Minibinder substitutions against an AA1-like domain-containing protein

The target is an AA1-like domain-containing protein from Leotiomycetes, and the sequence may cover just one domain of it.

Target sequence: MRLSIFSALAIFSTAVFAYPAAEASPLQARTNGWAIKNFTRSSTSPSSPVTYTLILDTYGTLTNCTIVDTANPSWYHAWYDLPCNKDAPYHLSWGWDYPGDFTVLTVESFPATGASMKAFFGYDHPNAKLPGTVYYPDQGYNTPQ

Starting binder sequence: MTKEEMLELVRYYAEQTKELMKIAEKEGDSASDAFENQEAVFMVKRPDVHEKYKDLFKELVAQ

Predicted complex (target, then binder):
């Protein structure tokens, strides 16, 4: 299938992000959506685990999440439906566009009452930040259900 | 972007999604979770194409 060839998609997949160099700023409560704050993805080698740490802000409620992915090799491993922590009702997933070198963190809520909600946060060239630094700027999502 | 270019992107993301679903199954993970996350990858990267062709994307992944 020639129309599925990678070259045309690579042309239109070029991401040009001009990320301003920003100092770490105080965490701010979010009143109208979800945000990922202080996201760090750390690992010392492709044979070592990747540790994901972040603060999830859901309408101003802050939750600390930690995911340790022990796959080997680990740096391009996708994972799905892992708990943010042992208590909070959020699960995370980490997916890839491999030729685009682009990832999405998915957050899904499981509230005691009401419907589950989802938010999606994109991260470009995530391995360029290894062995680990905080992703700036923090990302927000005005979540429609 | 032309219709043909948009359709090439739909096929690109559908094939990648199918590959990730197979990997998830091989690893003992849920293929449906992989699908949902990989559709999110498409939606975040190309929201205009996803909005227009999301039904075709789902059909192609199901093949």
């Amino acid at each position: 299938m020639r129309l599925s060839i990678f070259s045309a998609l690579a042309i239109f997949s070029t991401a040009v992000f001009a990320y301003p160099a920003a100092e770490a700023s105080p965490l701010q409560a979010r009143t109208n959506g979800w945000a990922i704050k202080n996201f760090t993805r750390s690992s010392t080698s492709p044979s070592s685990p990747v540790t994901y740490t972040l603060i999830l802000d859901t309408y101003g409620t802050l939750t600390n999440c930690t995911i340790v992915d022990t796959a080997n090799p680990s740096w391009y491993h996708a994972w799905y439906d892992l708990p943010c922590n042992k208590d909070a009702p959020y699960h995370l997933s980490w997916g890839w566009d491999y030729p685009g070198d682009f990832t999405v963190l998915t957050v899904e809520s499981f509230p005691a009452t009401g419907a589950s909600m989802k938010a999606f946060f994109g991260y470009d060239h995530p391995n360029a930040k290894l062995p680990g630094t905080v992703y700036y700027p923090d990302q927000g999502y005005n979540t429609p259900q | 972007m032309t219709k043909e270019e948009m359709l090439e992107l739909v096929r690109y993301y559908a094939e990648q999604t199918k590959e990730l679903m197979k990997i998830a199954e091989k690893e003992g993970d849920s293929a449906s979770d992989a699908f949902e996350n990989q559709e999110a990858v498409f939606m975040v990267k190309r929201p205009d194409v996803h909005e227009k062709y999301k039904d075709l994307f789902k059909e192609l992944v199901a093949q």

Every structure and outcome here is a model's prediction, and none is an experimental result.

Round 1 makes E27L in the starting binder, the first template, and is classed as strongly affinity-reducing in prediction. Glu27, in the binder's first helix, hydrogen-bonds to His77 on a target loop. A leucine side chain cannot make that bond, and the variant has no reliable modelled position on the target. This suggests that the polar link helps to anchor the helix.

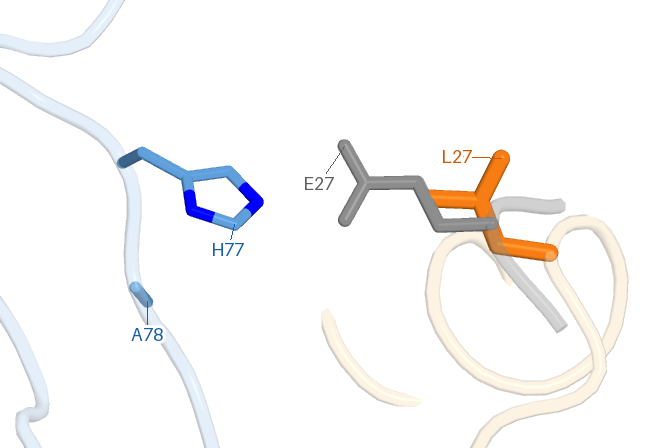
E27L beside target His77 and Ala78, with the old side chain gray, the new one orange and target residues blue. Dashes in these pictures mark polar contacts in a single prediction; the description keeps to bonds found in a majority of the models.

In round 2, the M1L+V41N variant is expected to lose much of its affinity. Binder Met1 has no steady contact, whereas Val41, in the second helix, rests against target Gly95, Trp96, Asp97 and Val104. The variant cannot be placed with confidence. Burying a polar amide in the valine's place is the likelier cause, although the substitutions are not tested separately.

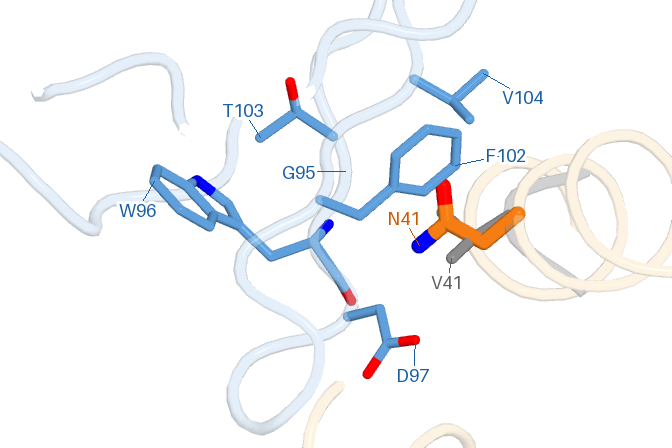
V41N laid onto the earlier design's pose, with target Gly95, Trp96, Asp97, Phe102 and Val104.

In round 3, N37L leaves the predicted hold on the target far looser. Asn37, in the second helix, lies against target Tyr80 and Ser93 and hydrogen-bonds to Thr106 and the backbone of Gly95. Leucine is similar in size but offers these polar groups no partner, which may be why no dependable binding arrangement emerges.

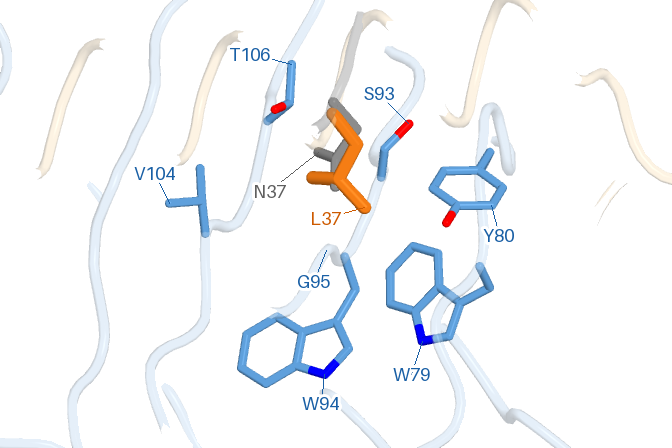
N37L laid onto the earlier design's pose, with target Tyr80, Ser93, Gly95 and Thr106.

In round 4, the N37D variant loses predicted affinity, though less severely than N37L. Aspartate keeps the contacts with target Tyr80 and Ser93 and the bond to the Gly95 backbone, but drops the bond to Thr106. An amide can both donate and accept hydrogen bonds, while a carboxylate only accepts them and is costly to bury, so the site seems to prefer an amide.

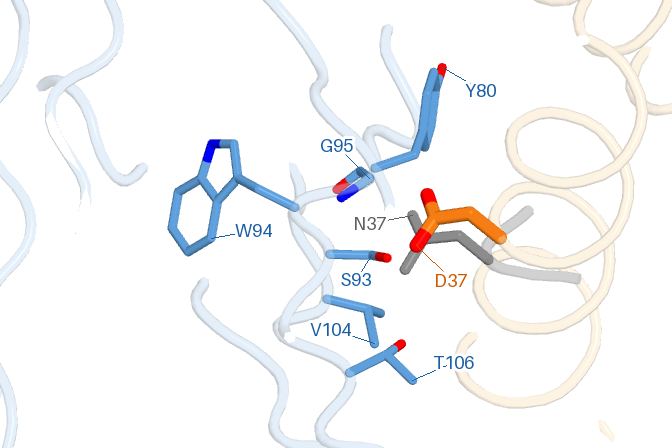
N37D with target Tyr80, Ser93, Gly95 and Thr106.

With D33I in place for round 5, the binder is expected to bind much worse. Asp33, in the second helix, touches target Tyr80 and Asp81, despite sharing the latter's negative charge. Isoleucine removes that repulsion, yet the complex becomes too uncertain to read contacts from. A bulky, branched hydrophobic group may fit poorly beside Asp81.

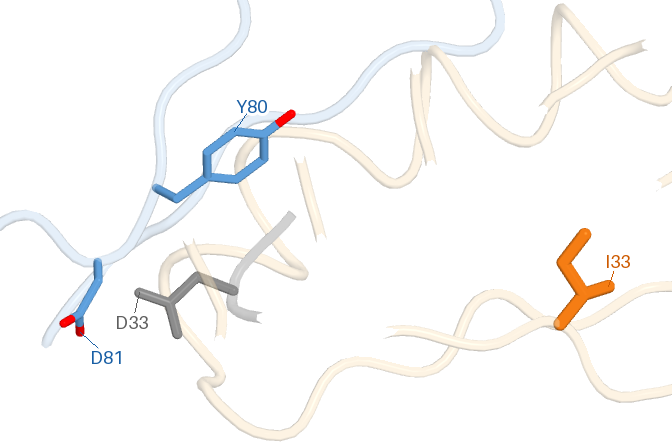
D33I laid onto the earlier design's pose, with target Tyr80 and Asp81.

For round 6, L9F+Y12M, computed affinity is lower than the template's. Both positions are in the first helix, and residue 9 has no steady contact as leucine or phenylalanine. Tyr12 hydrogen-bonds to target Asp97 and leans on Pro99, and methionine keeps neither interaction. Binder Gln16 gains a bond to the target's Trp96 backbone and side-chain contact with Tyr98. The decline cannot be assigned to either substitution alone.

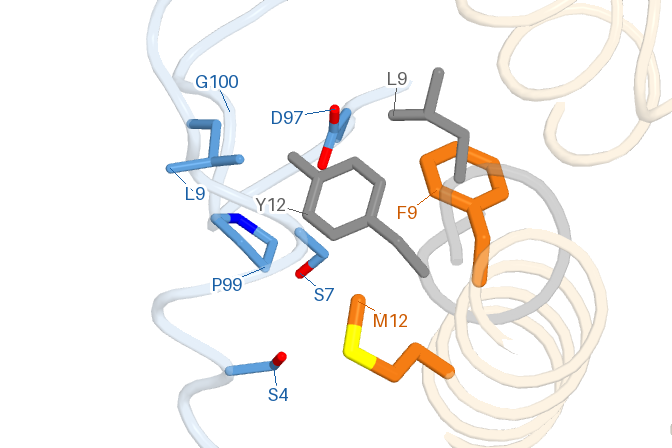
L9F+Y12M with target residues including Asp97, Pro99 and Gly100.

Round 7, A40Q, is classed as strongly affinity-reducing in prediction. Ala40, in the second helix, sits against target Phe120, as does the glutamine. Binder Val44 also reaches Phe120 in the variant, but binder Ala24 loses touch with target Tyr80. A long polar side chain in a space suited to a methyl group may disturb how the helices sit.

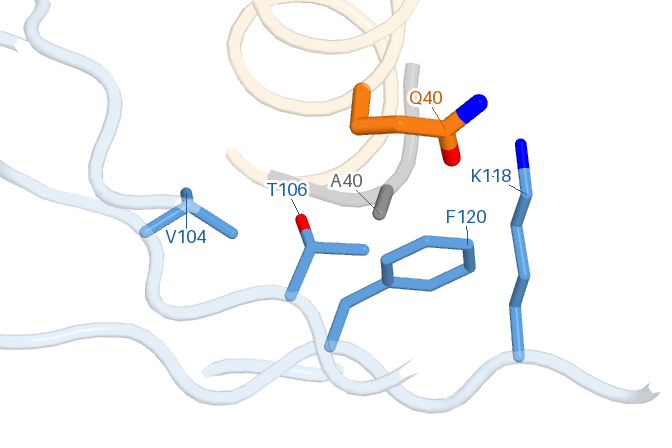
A40Q with target Val104, Thr106, Lys118 and Phe120.

In round 8, the D33F variant is expected to lose a great deal of affinity. A phenyl ring could in principle stack with target Tyr80, which Asp33 touches, but the model finds no convincing placement for the binder. Together with D33I, this suggests that large hydrophobic groups do not suit the spot beside target Asp81.

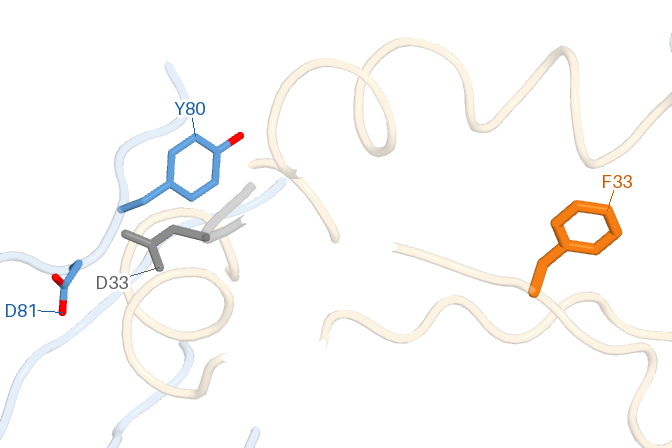
D33F laid onto the earlier design's pose, with target Tyr80 and Asp81.

In round 9, V41F leaves the modelled hold far weaker. Binder Val41 fits against the target strands at Gly95 and Val104, and with phenylalanine the binding arrangement is no longer dependable. The ring is hydrophobic but probably too large. Read with round 2, the position appears to need a side chain that is both compact and nonpolar.

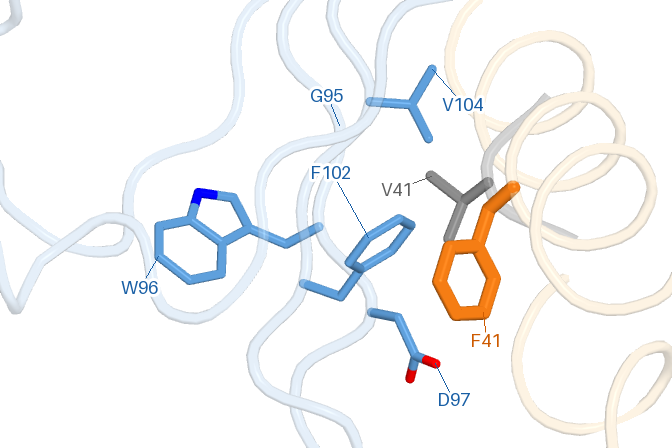
V41F with target Gly95, Trp96, Asp97, Phe102 and Val104.

In round 10, the Y12R+Y13M variant gains predicted affinity and becomes the template. Both binder tyrosines hydrogen-bond to target Asp97. After substitution, Arg12 has no steady contact and Met13 simply rests against Asp97. Binder Gln16 gains a bond to the target's Trp96 backbone and side-chain contact with Tyr98, and binder Val44 reaches target Phe120. Removing the rings may let the helices settle, but the same new contacts appear in rounds 6 and 7, so they do not explain the gain by themselves. Neither substitution can take sole credit.

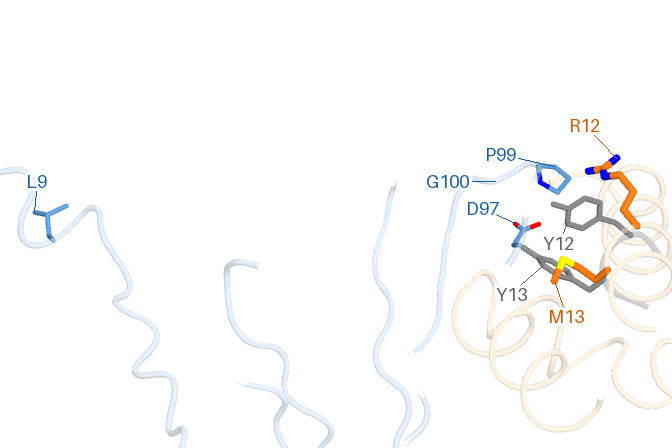
Y12R+Y13M with target Asp97, Pro99 and Gly100.

With E27G in place for round 11, the binder is expected to bind far worse than the new template. Glu27 both lies against target His77 and hydrogen-bonds to it. Glycine removes the side chain and tends to destabilize helices, and the binder's position becomes uncertain. The loss of the His77 bond is what this substitution shares with E27L, making it a plausible common cause.

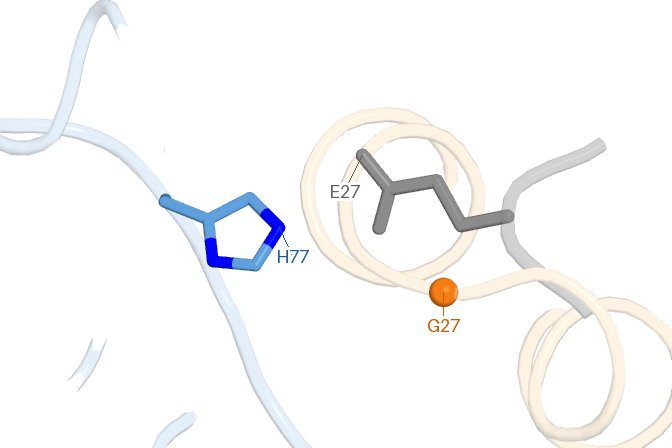
E27G laid onto the earlier design's pose, with target His77.

For round 12, E36P, computed affinity is much lower. Glu36, in the second helix, forms a salt bridge with target Lys118. Proline removes the charge and lacks the backbone NH that a helix relies on, here directly beside binder Asn37. No trustworthy complex is obtained, and either effect could be responsible.

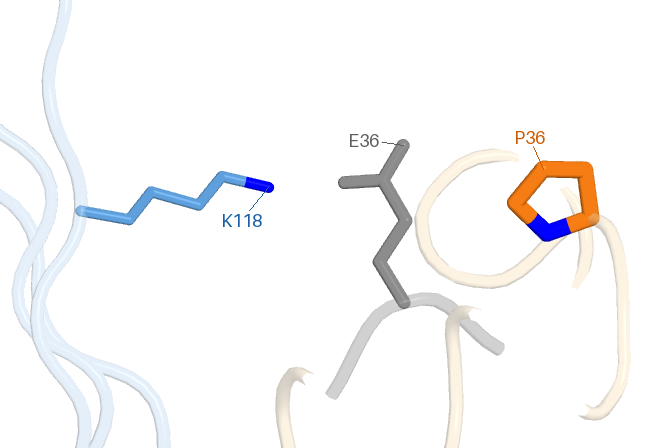
E36P laid onto the earlier design's pose, with target Lys118.

Round 13, R46Y, is classed as affinity-enhancing in prediction and is carried forward. Arg46, in the loop after the second helix, has no steady contact, and tyrosine only grazes target Asp97. Binder Asn37 gains a hydrogen bond to target Ser93, while binder Gln38 bonds to target Tyr80 and meets Gly95. Binder Lys45 gives up a salt bridge that it makes with Asp97 in the previous template. The benefit is probably indirect, perhaps a small adjustment of the second helix.

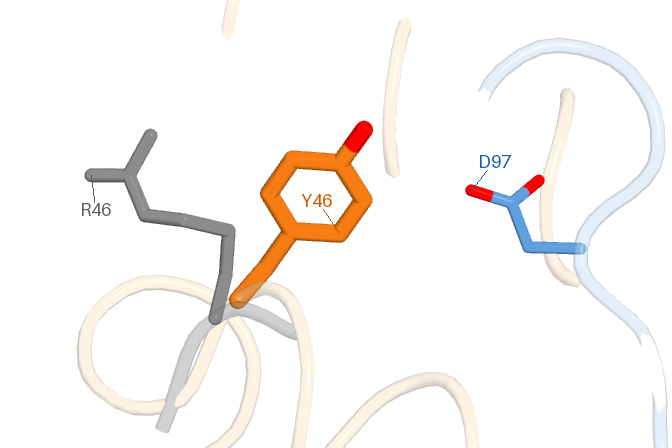
R46Y with target Asp97.

In round 14, the A24I+E36A variant is expected to lose much of its affinity. Residue 24, in the first helix, touches target Tyr80 as either alanine or isoleucine. Ala36 only brushes target Lys118, so the salt bridge is gone. Binder Glu27 also loses His77, and binder Asn37 trades its bond to target Ser93 for bonds to the Gly95 and Val104 backbone. The missing charge pair and crowding by isoleucine are both plausible causes, and this round cannot separate them.

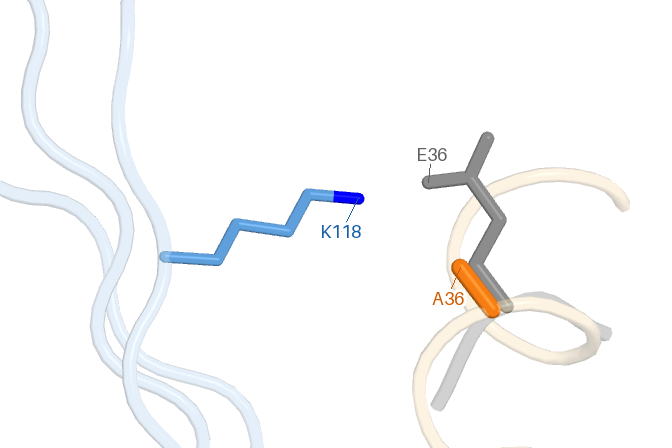
E36A from the A24I+E36A variant, with target Lys118.

In round 15, A34Q leaves the predicted hold far looser. Ala34, in the second helix, sits against target Tyr80. Glutamine hydrogen-bonds to that tyrosine, but the binder shifts. Binder Lys45 regains its salt bridge with target Asp97, while binder Met13 and Gln16 lose their close fit against Asp97 and Gln16 loses its bond to the Trp96 backbone. The longer side chain seems to gain its bond by displacing the first helix.

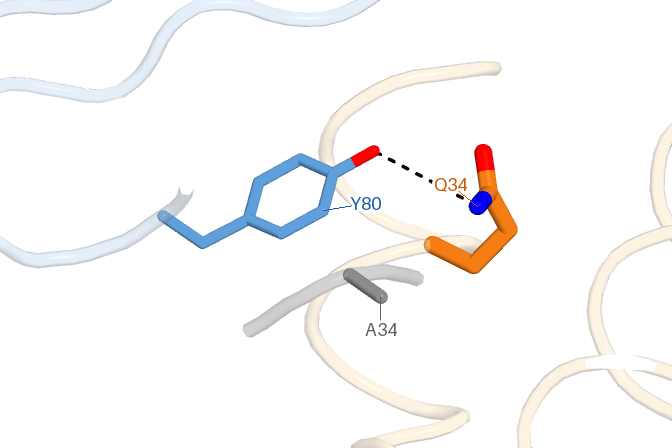
A34Q with target Tyr80.

In round 16, the M13R variant loses predicted affinity by a wide margin. Where Met13 rests against target Asp97, arginine forms a salt bridge, and the binder again moves. Binder Asp29 comes against target Tyr80, but binder Gln16 loses its hydrogen bonds to Asp97 and the Trp96 backbone. The new charge pair apparently competes with Gln16 and is worth less than the arrangement it disrupts.

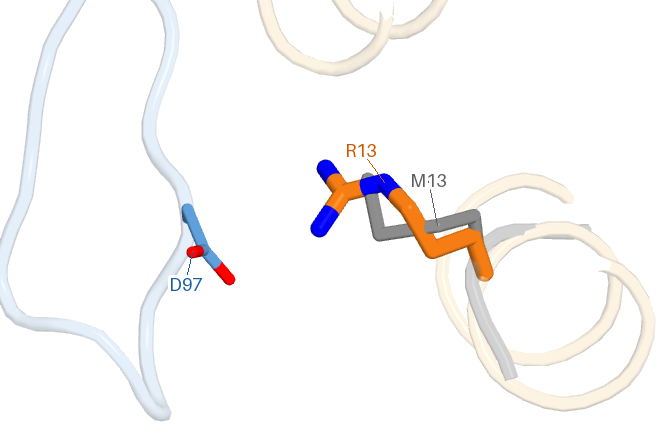
M13R with target Asp97, the old binder laid onto the new pose.

With N37Q in place for round 17, the binder is expected to bind better, and this variant becomes the template. Glutamine keeps the asparagine's contacts with target Tyr80 and Ser93 and its bond to Thr106. It also extends over Trp94 and Gly95 and bonds to the Val104 backbone instead of Ser93. Binder Met13 lets go of Asp97, and binder Gln38 of Tyr80 and Gly95. Unlike leucine or aspartate, glutamine preserves the amide, and its extra methylene seems to fit that group better against the target strands.

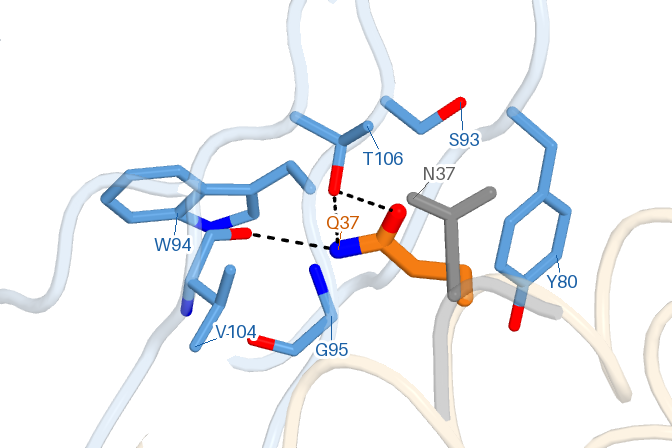
N37Q with target Tyr80, Ser93, Trp94, Gly95, Val104 and Thr106.

For round 18, L20F+D33E, computed affinity is similar to the template's, and the pair is not kept. Leu20, in the first helix, touches target Tyr98, and phenylalanine also reaches Ala78 and Trp96. Glu33 stays against target Tyr80 and comes to touch Asp81, still with a like charge. Binder Lys45 meets target Asp97, while binder Gln16 loses side-chain contact with Tyr98. The broader contact brings no net gain, though opposing effects could be cancelling.

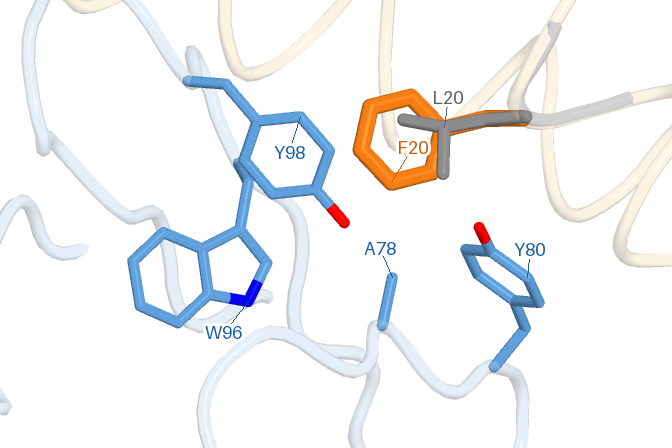
L20F from the L20F+D33E variant, with target Ala78, Tyr80, Trp96 and Tyr98.

Round 19, D33A, is classed as affinity-neutral in prediction, and the template stays. Alanine keeps the contact with target Tyr80 and removes the negative charge near Asp81. Thus the carboxylate appears neither essential nor very costly. This supports bulk or shape as the problem with isoleucine and phenylalanine, although those were tried on the starting binder.

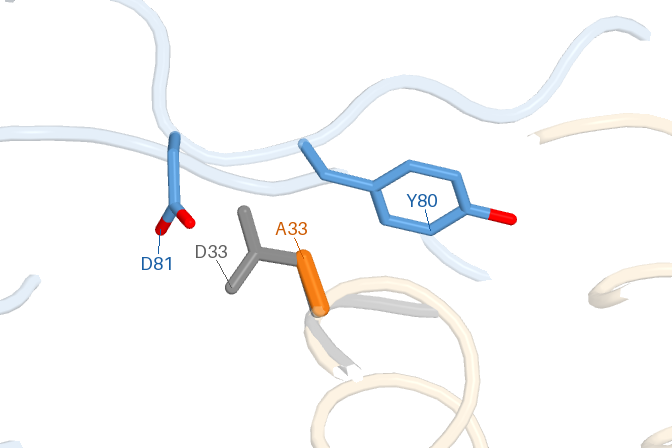
D33A with target Tyr80 and Asp81.

The best design overall is the round 17 template, Y12R+Y13M+N37Q+R46Y. It has a confidently modelled interface and is predicted to bind far better than the starting binder.

Final binder sequence: MTKEEMLELVRRMAEQTKELMKIAEKEGDSASDAFEQQEAVFMVKYPDVHEKYKDLFKELVAQ

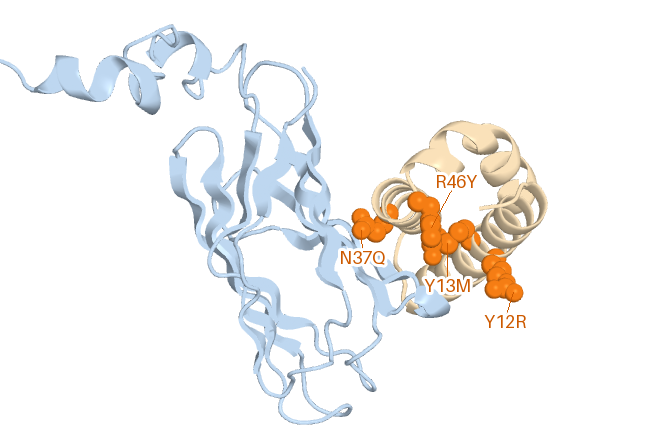
The whole final complex, with the target pale blue, the binder pale orange and the side chains that differ from the start as orange spheres.

For this target, the predictions favor a second helix that lies close against the strands. Binder position 37 wants an amide, preferably glutamine, that can reach target Thr106 and the Val104 backbone. Position 41 wants a compact hydrophobic side chain such as valine, and positions 34 and 40 do better with alanine than glutamine against target Tyr80 and Phe120. Binder Gln38 bonds to the target's Trp96 backbone, and binder Met43, Val44 and Lys45 cover the patch formed by target Phe102, Val104 and Phe120, though none of these is varied.

Around that core, the predictions favor keeping binder Glu27 paired with target His77, and probably binder Glu36 with target Lys118. Binder Gln16 is best left free to bond to Asp97 and the neighboring target backbone, with Leu20 against target Tyr98. Arg12 with Met13, and Tyr46, are favored even though none makes a steady contact in the final model. Position 33 accepts aspartate or alanine. The changes to avoid are large hydrophobic groups at 33, an aromatic ring or probably a polar group at 41, leucine or aspartate at 37, proline at 36, and substitutions such as A34Q or M13R that add a local bond while moving the binder out of place.